Redesigning a nanobody against a transthyretin-like protein

Our target is a transthyretin-like family protein from the nematode Panagrellus redivivus: MHRVFLIVALASVIVSGRRVDVFERGFWAHVRANLWCKGVPLEAWAFLKTAEHPPRELVSAFTIGGLLDITANARHDFGMFEPPISPGFLVSIKADCGCGGEYFELPLVPDDYQFEDYSIEAMNHPYEYGVLLDLANCSARRNPHIN

Our binder starts as this nanobody: QVQLVESGGGLVQAGDSLRLSCAASGRTDSIIDMAWFRQAPGKEREFVAAIRRSSDHTYYADSVRGRFTISKDNAKNTVNLRMNSLKSEDTAIYYCAARVVVDDPDVPYPYLEYYWGQGTQVTVSS

Backbone model:
Amino acid sequence: MHRVFLIVALASVIVSGRRVDVFERGFWAHVRANLWCKGVPLEAWAFLKTAEHPPRELVSAFTIGGLLDITANARHDFGMFEPPISPGFLVSIKADCGCGGEYFELPLVPDDYQFEDYSIEAMNHPYEYGVLLDLANCSARRNPHIN
Amino acid sequence: QVQLVESGGGLVQAGDSLRLSCAASGRTDSIIDMAWFRQAPGKEREFVAAIRRSSDHTYYADSVRGRFTISKDNAKNTVNLRMNSLKSEDTAIYYCAARVVVDDPDVPYPYLEYYWGQGTQVTVSS
Repeated sequence: MHRVFLIVALASVIVSGRRVDVFERGFWAHVRANLWCKGVPLEAWAFLKTAEHPPRELVSAFTIGGLLDITANARHDFGMFEPPISPGFLVSIKADCGCGGEYFELPLVPDDYQFEDYSIEAMNHPYEYGVLLDLANCSARRNPHIN
Repeated sequence: QVQLVESGGGLVQAGDSLRLSCAASGRTDSIIDMAWFRQAPGKEREFVAAIRRSSDHTYYADSVRGRFTISKDNAKNTVNLRMNSLKSEDTAIYYCAARVVVDDPDVPYPYLEYYWGQGTQVTVSS
């Protein structure tokens, strides 16, 4: 079945080695973190998801040596009633680190680090959640605000 | 909480221009972007235009592209919609909207949600 909306010939701005499908317009974010817990690198599952209600999980990765370096696309279908704007990006870390609960919620990825088309800018402008983020202070346990 | 107040609506003739304005107050530092939607009688609310807060990226519905211009003044927390070459099909209640980060203690994750103004009527007669 052909898609119901216009198929546009893709410009070969294929930074990840994949063609960008016209029907899969969306925003890209590239995030990095160096996660620690009580002075030790934190190895845990991390989830990059949309800031929708409910969220869409985009990609997950295990933080080997506490390191997170992931890129995802939040796909957006065309519609008269749907705005073509970013759904927002959030990172959840499945860990306790002495704070109780099941997840740490890192702050929303800033607007300047969200890119409508996959491009060299997205690859060259990762958002870093600090040089070293030790979760033991429990501030990221439900820390959803930007600023 | 964020409060949005629209102004500038009215009755105009086809081909005229009109400028809508929206002022945001309250926790405006939580706003990620601002947008205009519209709803004509008997129709679903539809997207018109949006602008990101920290960049100048703008987005338009195909039906208004080239005729409408969205702009912002971050210092005043306002967004404006300049509507040129108005048509009878543009007749609607125009709503200002802002997306903000919500941290609801009853929800186990943060999310973005729209806050809405009360709307301003735009009527385009032929």

The site is mostly loops. The nanobody's CDR3 lies against target Ala51 to Pro55 and reaches Leu90, Glu105 and Arg142. Its CDR2 meets target Asp111, while framework and CDR residues share a hydrophobic target stretch from Phe81 to Ile85. Numbering runs sequentially along each chain and follows no antibody scheme. All structures and binding effects here come from computation rather than experiment.

We begin with S54E+D103K+P108F. Binder Ser54 hydrogen-bonds to target Asp111, Asp103 forms a salt bridge with target Arg142, and Pro108 grazes target Glu105 and Arg142. Predicted affinity is lower than at the start. Neither Glu54 nor Lys103 finds a steady partner, though the Phe108 backbone bonds to Arg142. Both new charges match the charge of the former partner, so repulsion may contribute.

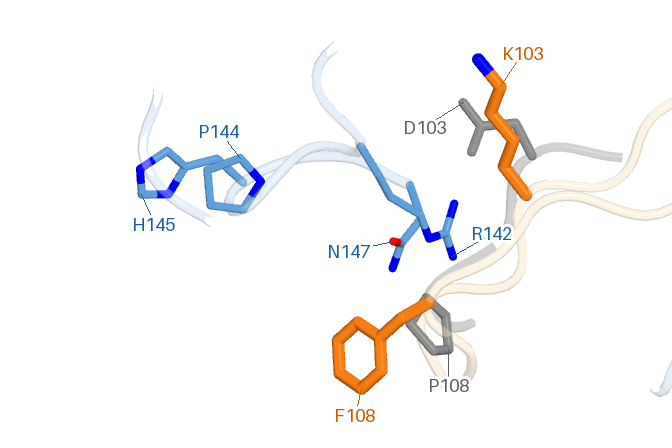
Binder P108F and D103K near target Arg142, Pro144 and His145, with old side chains gray, new ones orange and target residues blue. These views use one predicted model apiece and draw its polar contacts as dashes; the text goes by what most predictions agree on, which may be fewer bonds.

In S55L+Y109R, we replace a serine that brushes target Asp112 and a tyrosine that hydrogen-bonds to target His53 while resting on His53, Pro54 and Pro55. The pair is computed to be strongly unfavorable. No reliable binding arrangement emerges. Losing the tyrosine's contacts is a plausible cause, but we cannot separate the two replacements.

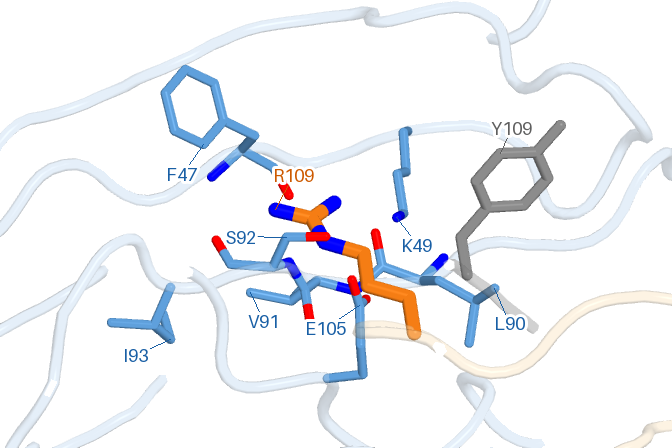
Binder Y109R, overlaid on the earlier pose, near target Lys49, Leu90 and Glu105.

Next comes A50L+Y59L+Y109P. Besides that same tyrosine, it replaces binder Ala50, just touching target Ile85, and Tyr59, which lies against target Phe27, Pro84 and Ile85. Predicted affinity is far lower, and the binder cannot be placed with confidence. Removing two aromatic rings may be costly, and proline could also distort CDR3.

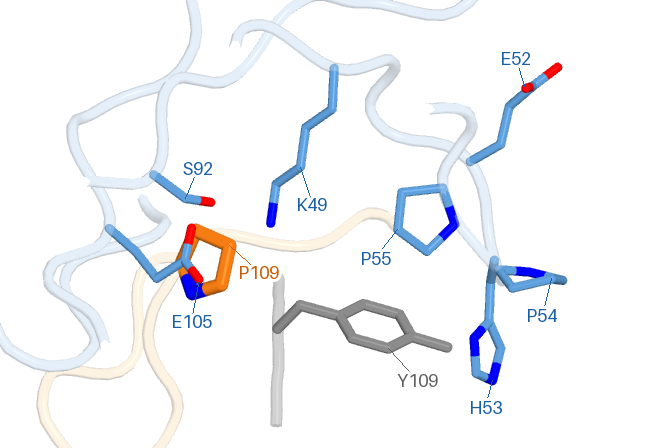
Binder Y109P, overlaid on the earlier pose, near target His53, Pro54 and Pro55.

Now consider D29F+S55D+Y114W. Binder Asp29 has no steady partner, Ser55 brushes target Asp112, and Tyr114 skims target Pro83 and Ile85. This variant is computed to be unfavorable. Phe29 reaches target Ile146 and Trp114 settles against Pro83 and Ile85, but other contacts shift, with binder Ile32 leaving target Leu108. Placing Asp55 near the acidic Asp112 might offset the new packing.

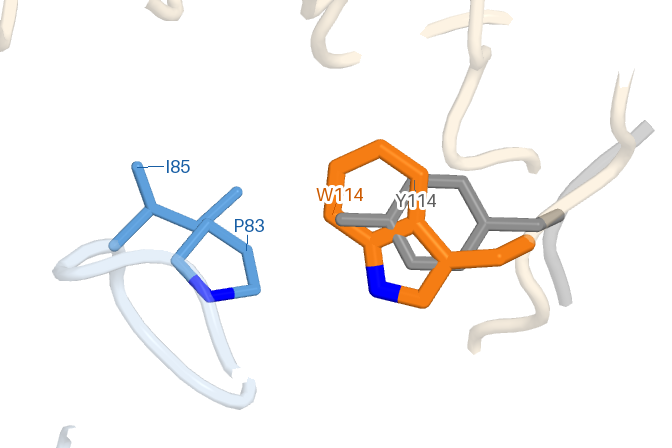
Binder Y114W beside target Pro83 and Ile85.

R27K+D103Q changes an arginine with no lasting target contact and the aspartate paired with target Arg142. Predicted affinity is about the same, so we keep the starting design. Lys27 stays unengaged, while Gln103 rests against target Asn143 and Ile146. The salt bridge appears dispensable.

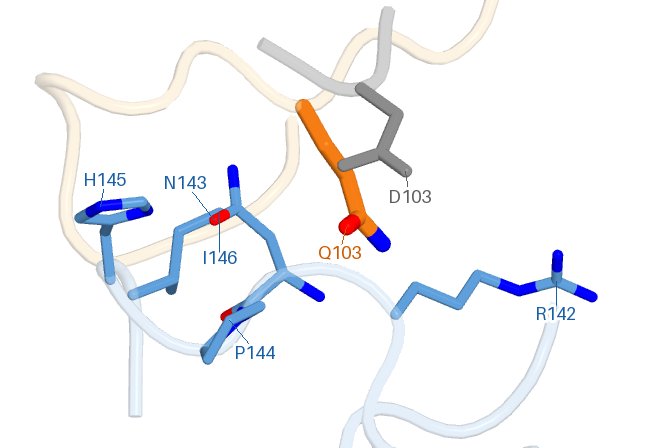
Binder D103Q near target Arg142, Asn143 and Ile146.

With S54Y+D103A, we replace the side chains bonded to target Asp111 and Arg142. The computed effect is roughly neutral, and neither replacement is kept. Tyr54 has no stable contact, and Ala103 touches target Asn143. Since both bonds can go, their loss alone probably does not explain our first variant.

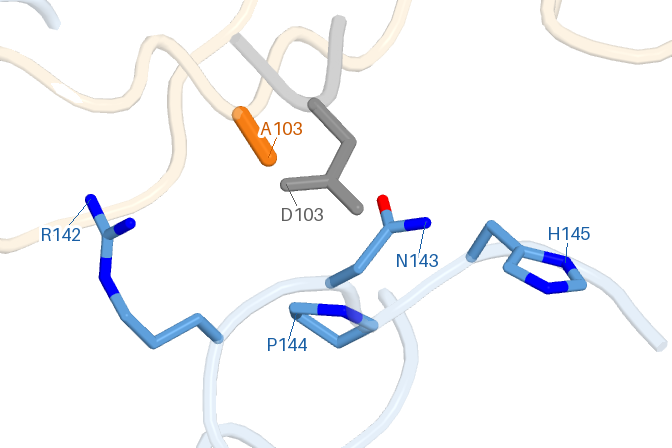
Binder D103A near target Arg142 and Asn143.

Y109F removes just the hydroxyl from the tyrosine that bonds to target His53 and covers Pro54 and Pro55. Predicted affinity is much lower. The complex has no dependable geometry to inspect, but the ring alone is evidently insufficient here. The hydroxyl's hydrogen bond probably helps position it.

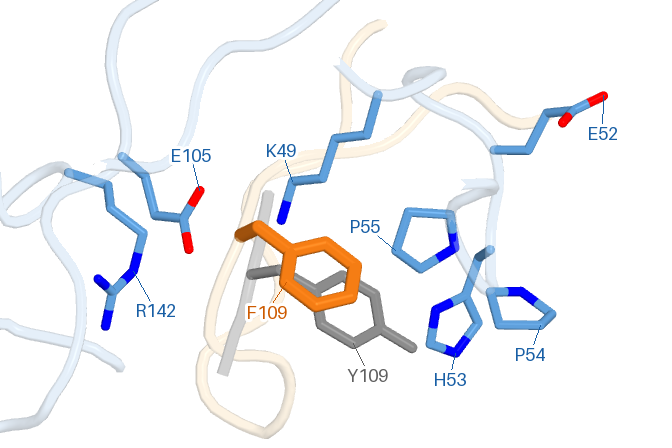
Binder Y109F beside target His53, Pro54 and Pro55.

Still working from the start, we try A50L+P110T. Binder Ala50 hardly reaches target Ile85, and Pro110 sits against target Leu90 and Glu105. The pair is computed to be favorable and becomes the best design so far. Leu50 now packs against Ile85. Thr110 keeps the Leu90 contact and hydrogen-bonds to Glu105 through both side chain and backbone, where proline has no donor to offer. Either gain might outweigh the hydrogen bonds that CDR2 loses to target Asp111.

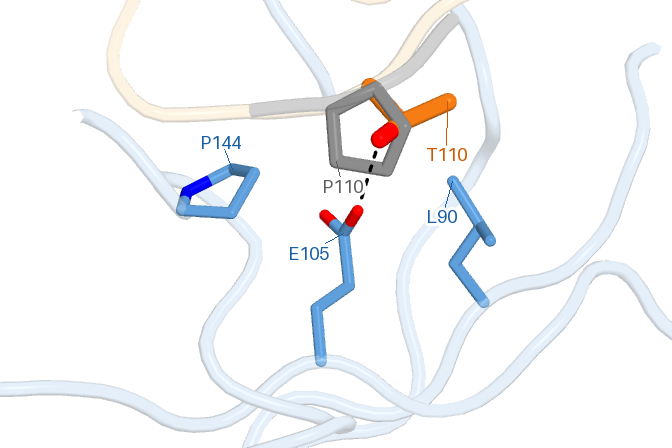
Binder P110T with target Leu90, Glu105 and Pro144.

On that design we make Y114W alone, changing the tyrosine that skims target Pro83 and Ile85. Predicted affinity is higher, and we carry the tryptophan forward. It still meets those residues only lightly, while binder Glu44 gains contact with target Phe81. The local contacts do not explain the gain. The earlier variant containing Y114W may have suffered from its other replacements or its different background.

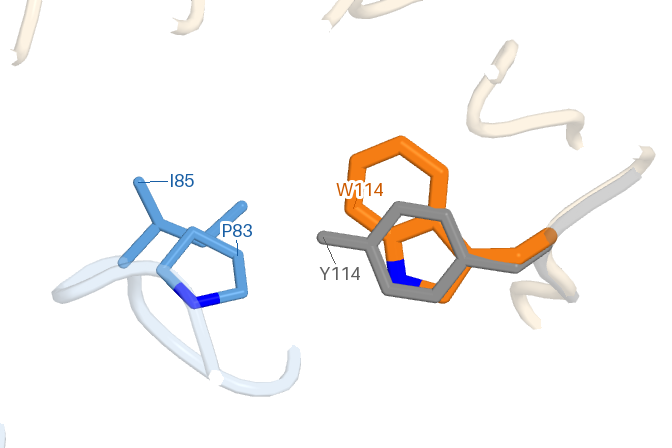
Binder Y114W next to target Pro83 and Ile85.

V107I+T110D+Y111V alters CDR3. Binder Val107 and Tyr111 both lean on target His53, the Val107 backbone bonds to target Arg142, and Thr110 holds target Leu90 and Glu105. The combination is computed to be strongly unfavorable. Ile107 and Val111 retain their predecessors' contacts, but Asp110 switches to target Leu108 and a salt bridge with Arg142, which loses its bonds to binder Asp103 and Asp104. One reading is that Glu105 repels the new carboxylate and unsettles the loop.

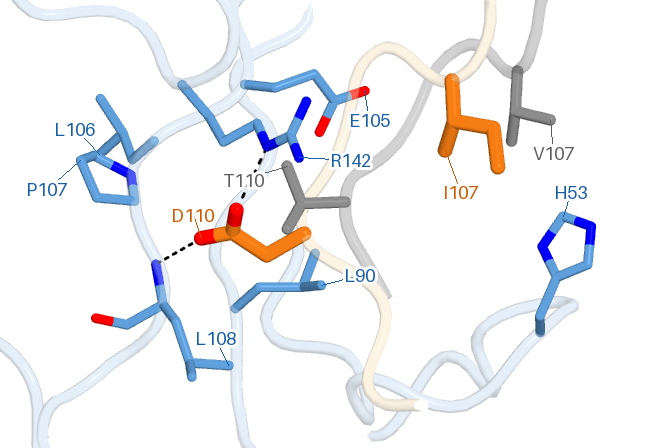
Binder T110D and V107I among target His53, Glu105, Leu108 and Arg142.

We turn to D33H+D103V+P108G. Binder Asp33 grazes target Ile85, Asp103 pairs with target Arg142, and Pro108 lightly touches that arginine. Predicted affinity is higher, and all three replacements join the best design so far. His33 lies against target Asp111 and hydrogen-bonds to it, and binder Arg52 gains a salt bridge to target Asp112. Val103 and Gly108 make only glancing contacts. Exchanging an acid for a hydrogen-bond donor near this acidic patch plausibly helps, though its share is not isolated.

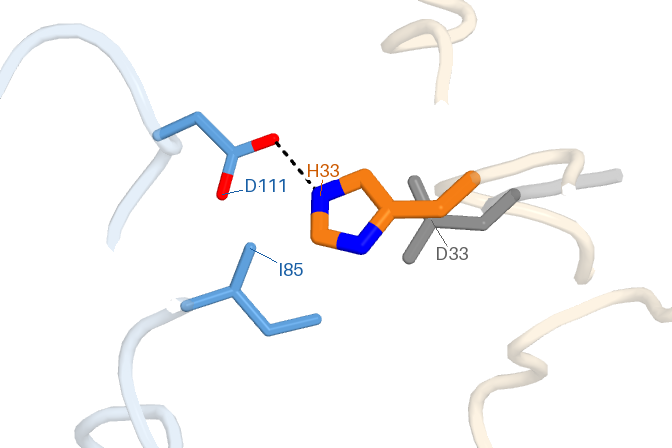
Binder D33H with target Ile85 and Asp111.

In L50F+L112I+W114S, binder Leu50 starts against target Ile85, Leu112 contacts target Ala51 and Leu108 and shares a backbone hydrogen bond with Ala51, and Trp114 skims target Pro83 and Ile85. Here predicted affinity is far lower. Phe50 and Ile112 preserve the old contacts, but Ser114 has no steady partner. Binder Ile32, Phe37 and Tyr59 also lose packing, suggesting a wider loosening of the interface.

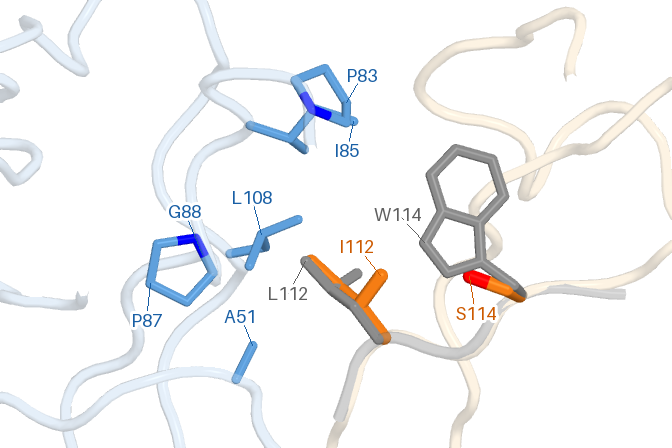
Binder L112I and W114S near target Ala51, Pro83, Ile85 and Leu108.

H33R replaces the histidine bonded to target Asp111. It is computed to be unfavorable. Arg33 forms a salt bridge with Asp111, touches target Ile85 and bonds to the backbone of target Ser86. Binder Arg99 loses those same Ile85 and Ser86 contacts, so the longer side chain seems to displace a useful neighbor.

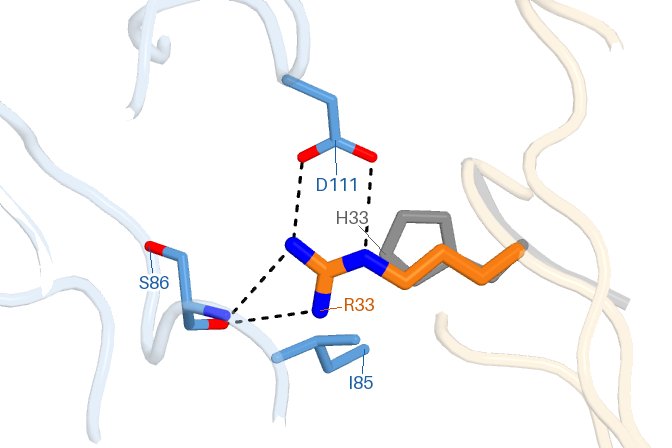
Binder H33R with target Ile85, Ser86 and Asp111.

P105Y changes a proline that only brushes target Asn143 and His145. Predicted affinity is essentially unchanged, and the proline stays. Tyr105 grazes target Arg141 through Asn143, while binder Val107 loses contact with target His53. The added ring apparently finds little to hold.

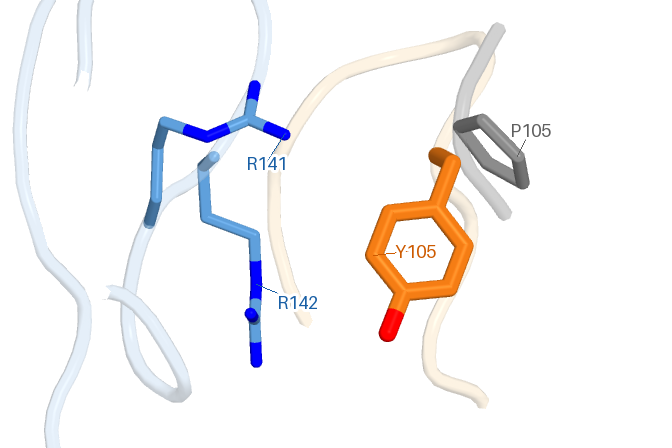
Binder P105Y near target Arg141 and Arg142.

What about W114I, at the tryptophan in light contact with target Pro83 and Ile85? This replacement is computed to be strongly unfavorable. Ile114 makes no lasting contact, binder Ile32 leaves target Leu108, and binder Tyr59 leaves Ile85. Both losses also accompanied Ser114, so the broad ring may support the surrounding interface despite touching little of the target itself.

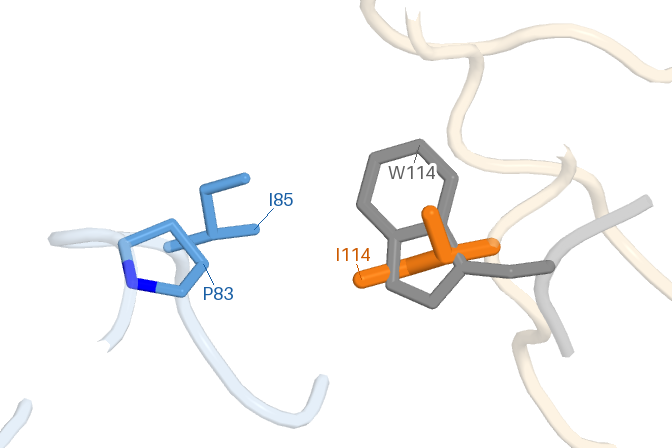
Binder W114I beside target Pro83 and Ile85.

Y109L puts an aliphatic side chain in place of the tyrosine spanning target His53 to Pro55. Predicted affinity is lower. Leu109 keeps only the Pro55 contact, and binder Val107 also parts from His53. Leucine's side chain cannot hydrogen-bond and probably covers too little of this loop.

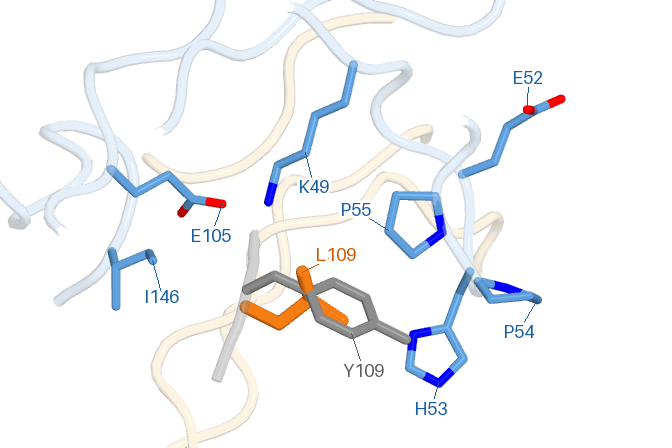
Binder Y109L near target His53, Pro54 and Pro55.

Y109H+L112I changes that same partner of target His53, along with the leucine against target Ala51 and Leu108. Together they are computed to be unfavorable. His109 bonds to His53 and touches Pro55 but no longer packs against His53 or Pro54. Ile112 keeps the leucine's contacts, while binder Ile32 loses Leu108. A hydrogen bond without tyrosine's reach may be insufficient, though the isoleucine could contribute.

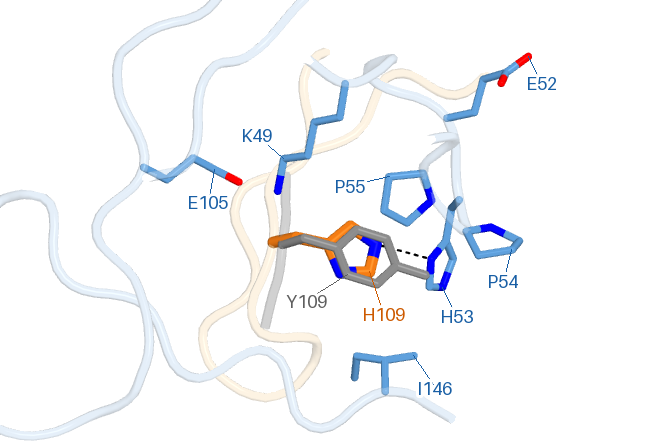
Binder Y109H near target His53, Pro54 and Pro55.

Y109S keeps a hydroxyl but removes the ring lying over target His53, Pro54 and Pro55. The result is lower predicted affinity. Ser109 merely grazes target Tyr103, Glu105 and Arg142, and binder Val107 slips off His53. Serine is presumably too short to put its hydroxyl where tyrosine does.

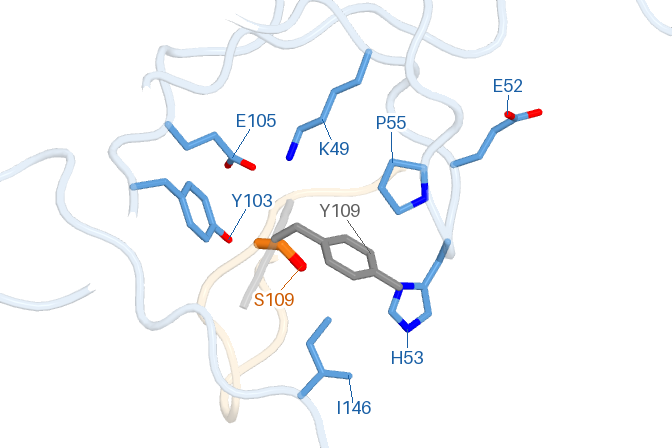
Binder Y109S among target His53, Tyr103 and Glu105.

The best design overall therefore carries D33H+A50L+D103V+P108G+P110T+Y114W. Its predicted affinity is far higher than the starting nanobody's, and its interface is modelled with confidence. Here is its sequence: QVQLVESGGGLVQAGDSLRLSCAASGRTDSIIHMAWFRQAPGKEREFVALIRRSSDHTYYADSVRGRFTISKDNAKNTVNLRMNSLKSEDTAIYYCAARVVVVDPDVGYTYLEWYWGQGTQVTVSS

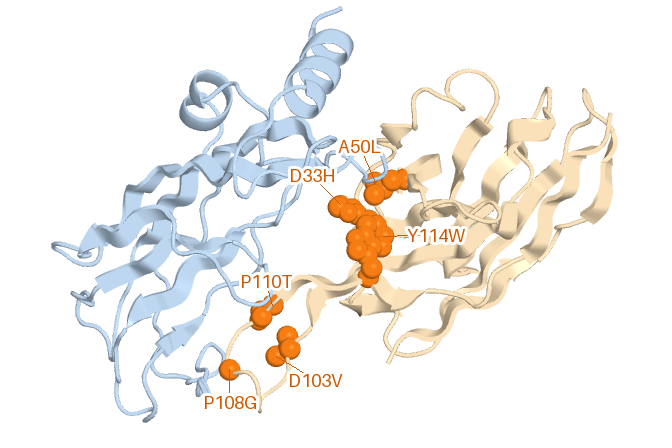
The final complex, with the target pale blue, the binder pale orange and side chains that differ from the start as orange spheres.

So what does this target want? The predictions favor tyrosine at binder position 109, offering both a ring and a hydrogen bond to the target's His53 loop, beside the backbone bond from binder Leu112 to target Ala51. They favor tryptophan at 114, apparently as structural support. As parts of combined changes, they favor leucine at 50 against target Ile85, a small neutral donor such as threonine at 110 for target Glu105, and histidine at 33 for target Asp111. Around these, binder Arg52 pairs with target Asp111 and Asp112, while binder Phe37, Phe47, Tyr59 and Arg99 cover the target loop from Phe81 to Ser86.

Binder positions 103 and 105 look more tolerant of neutral replacements. The predictions argue against replacing Tyr109, putting a smaller nonaromatic residue at 114, or crowding Arg99 with an arginine at 33. More tentatively, they discourage acids facing target Glu105, Asp111 or Asp112, and a positive charge facing target Arg142.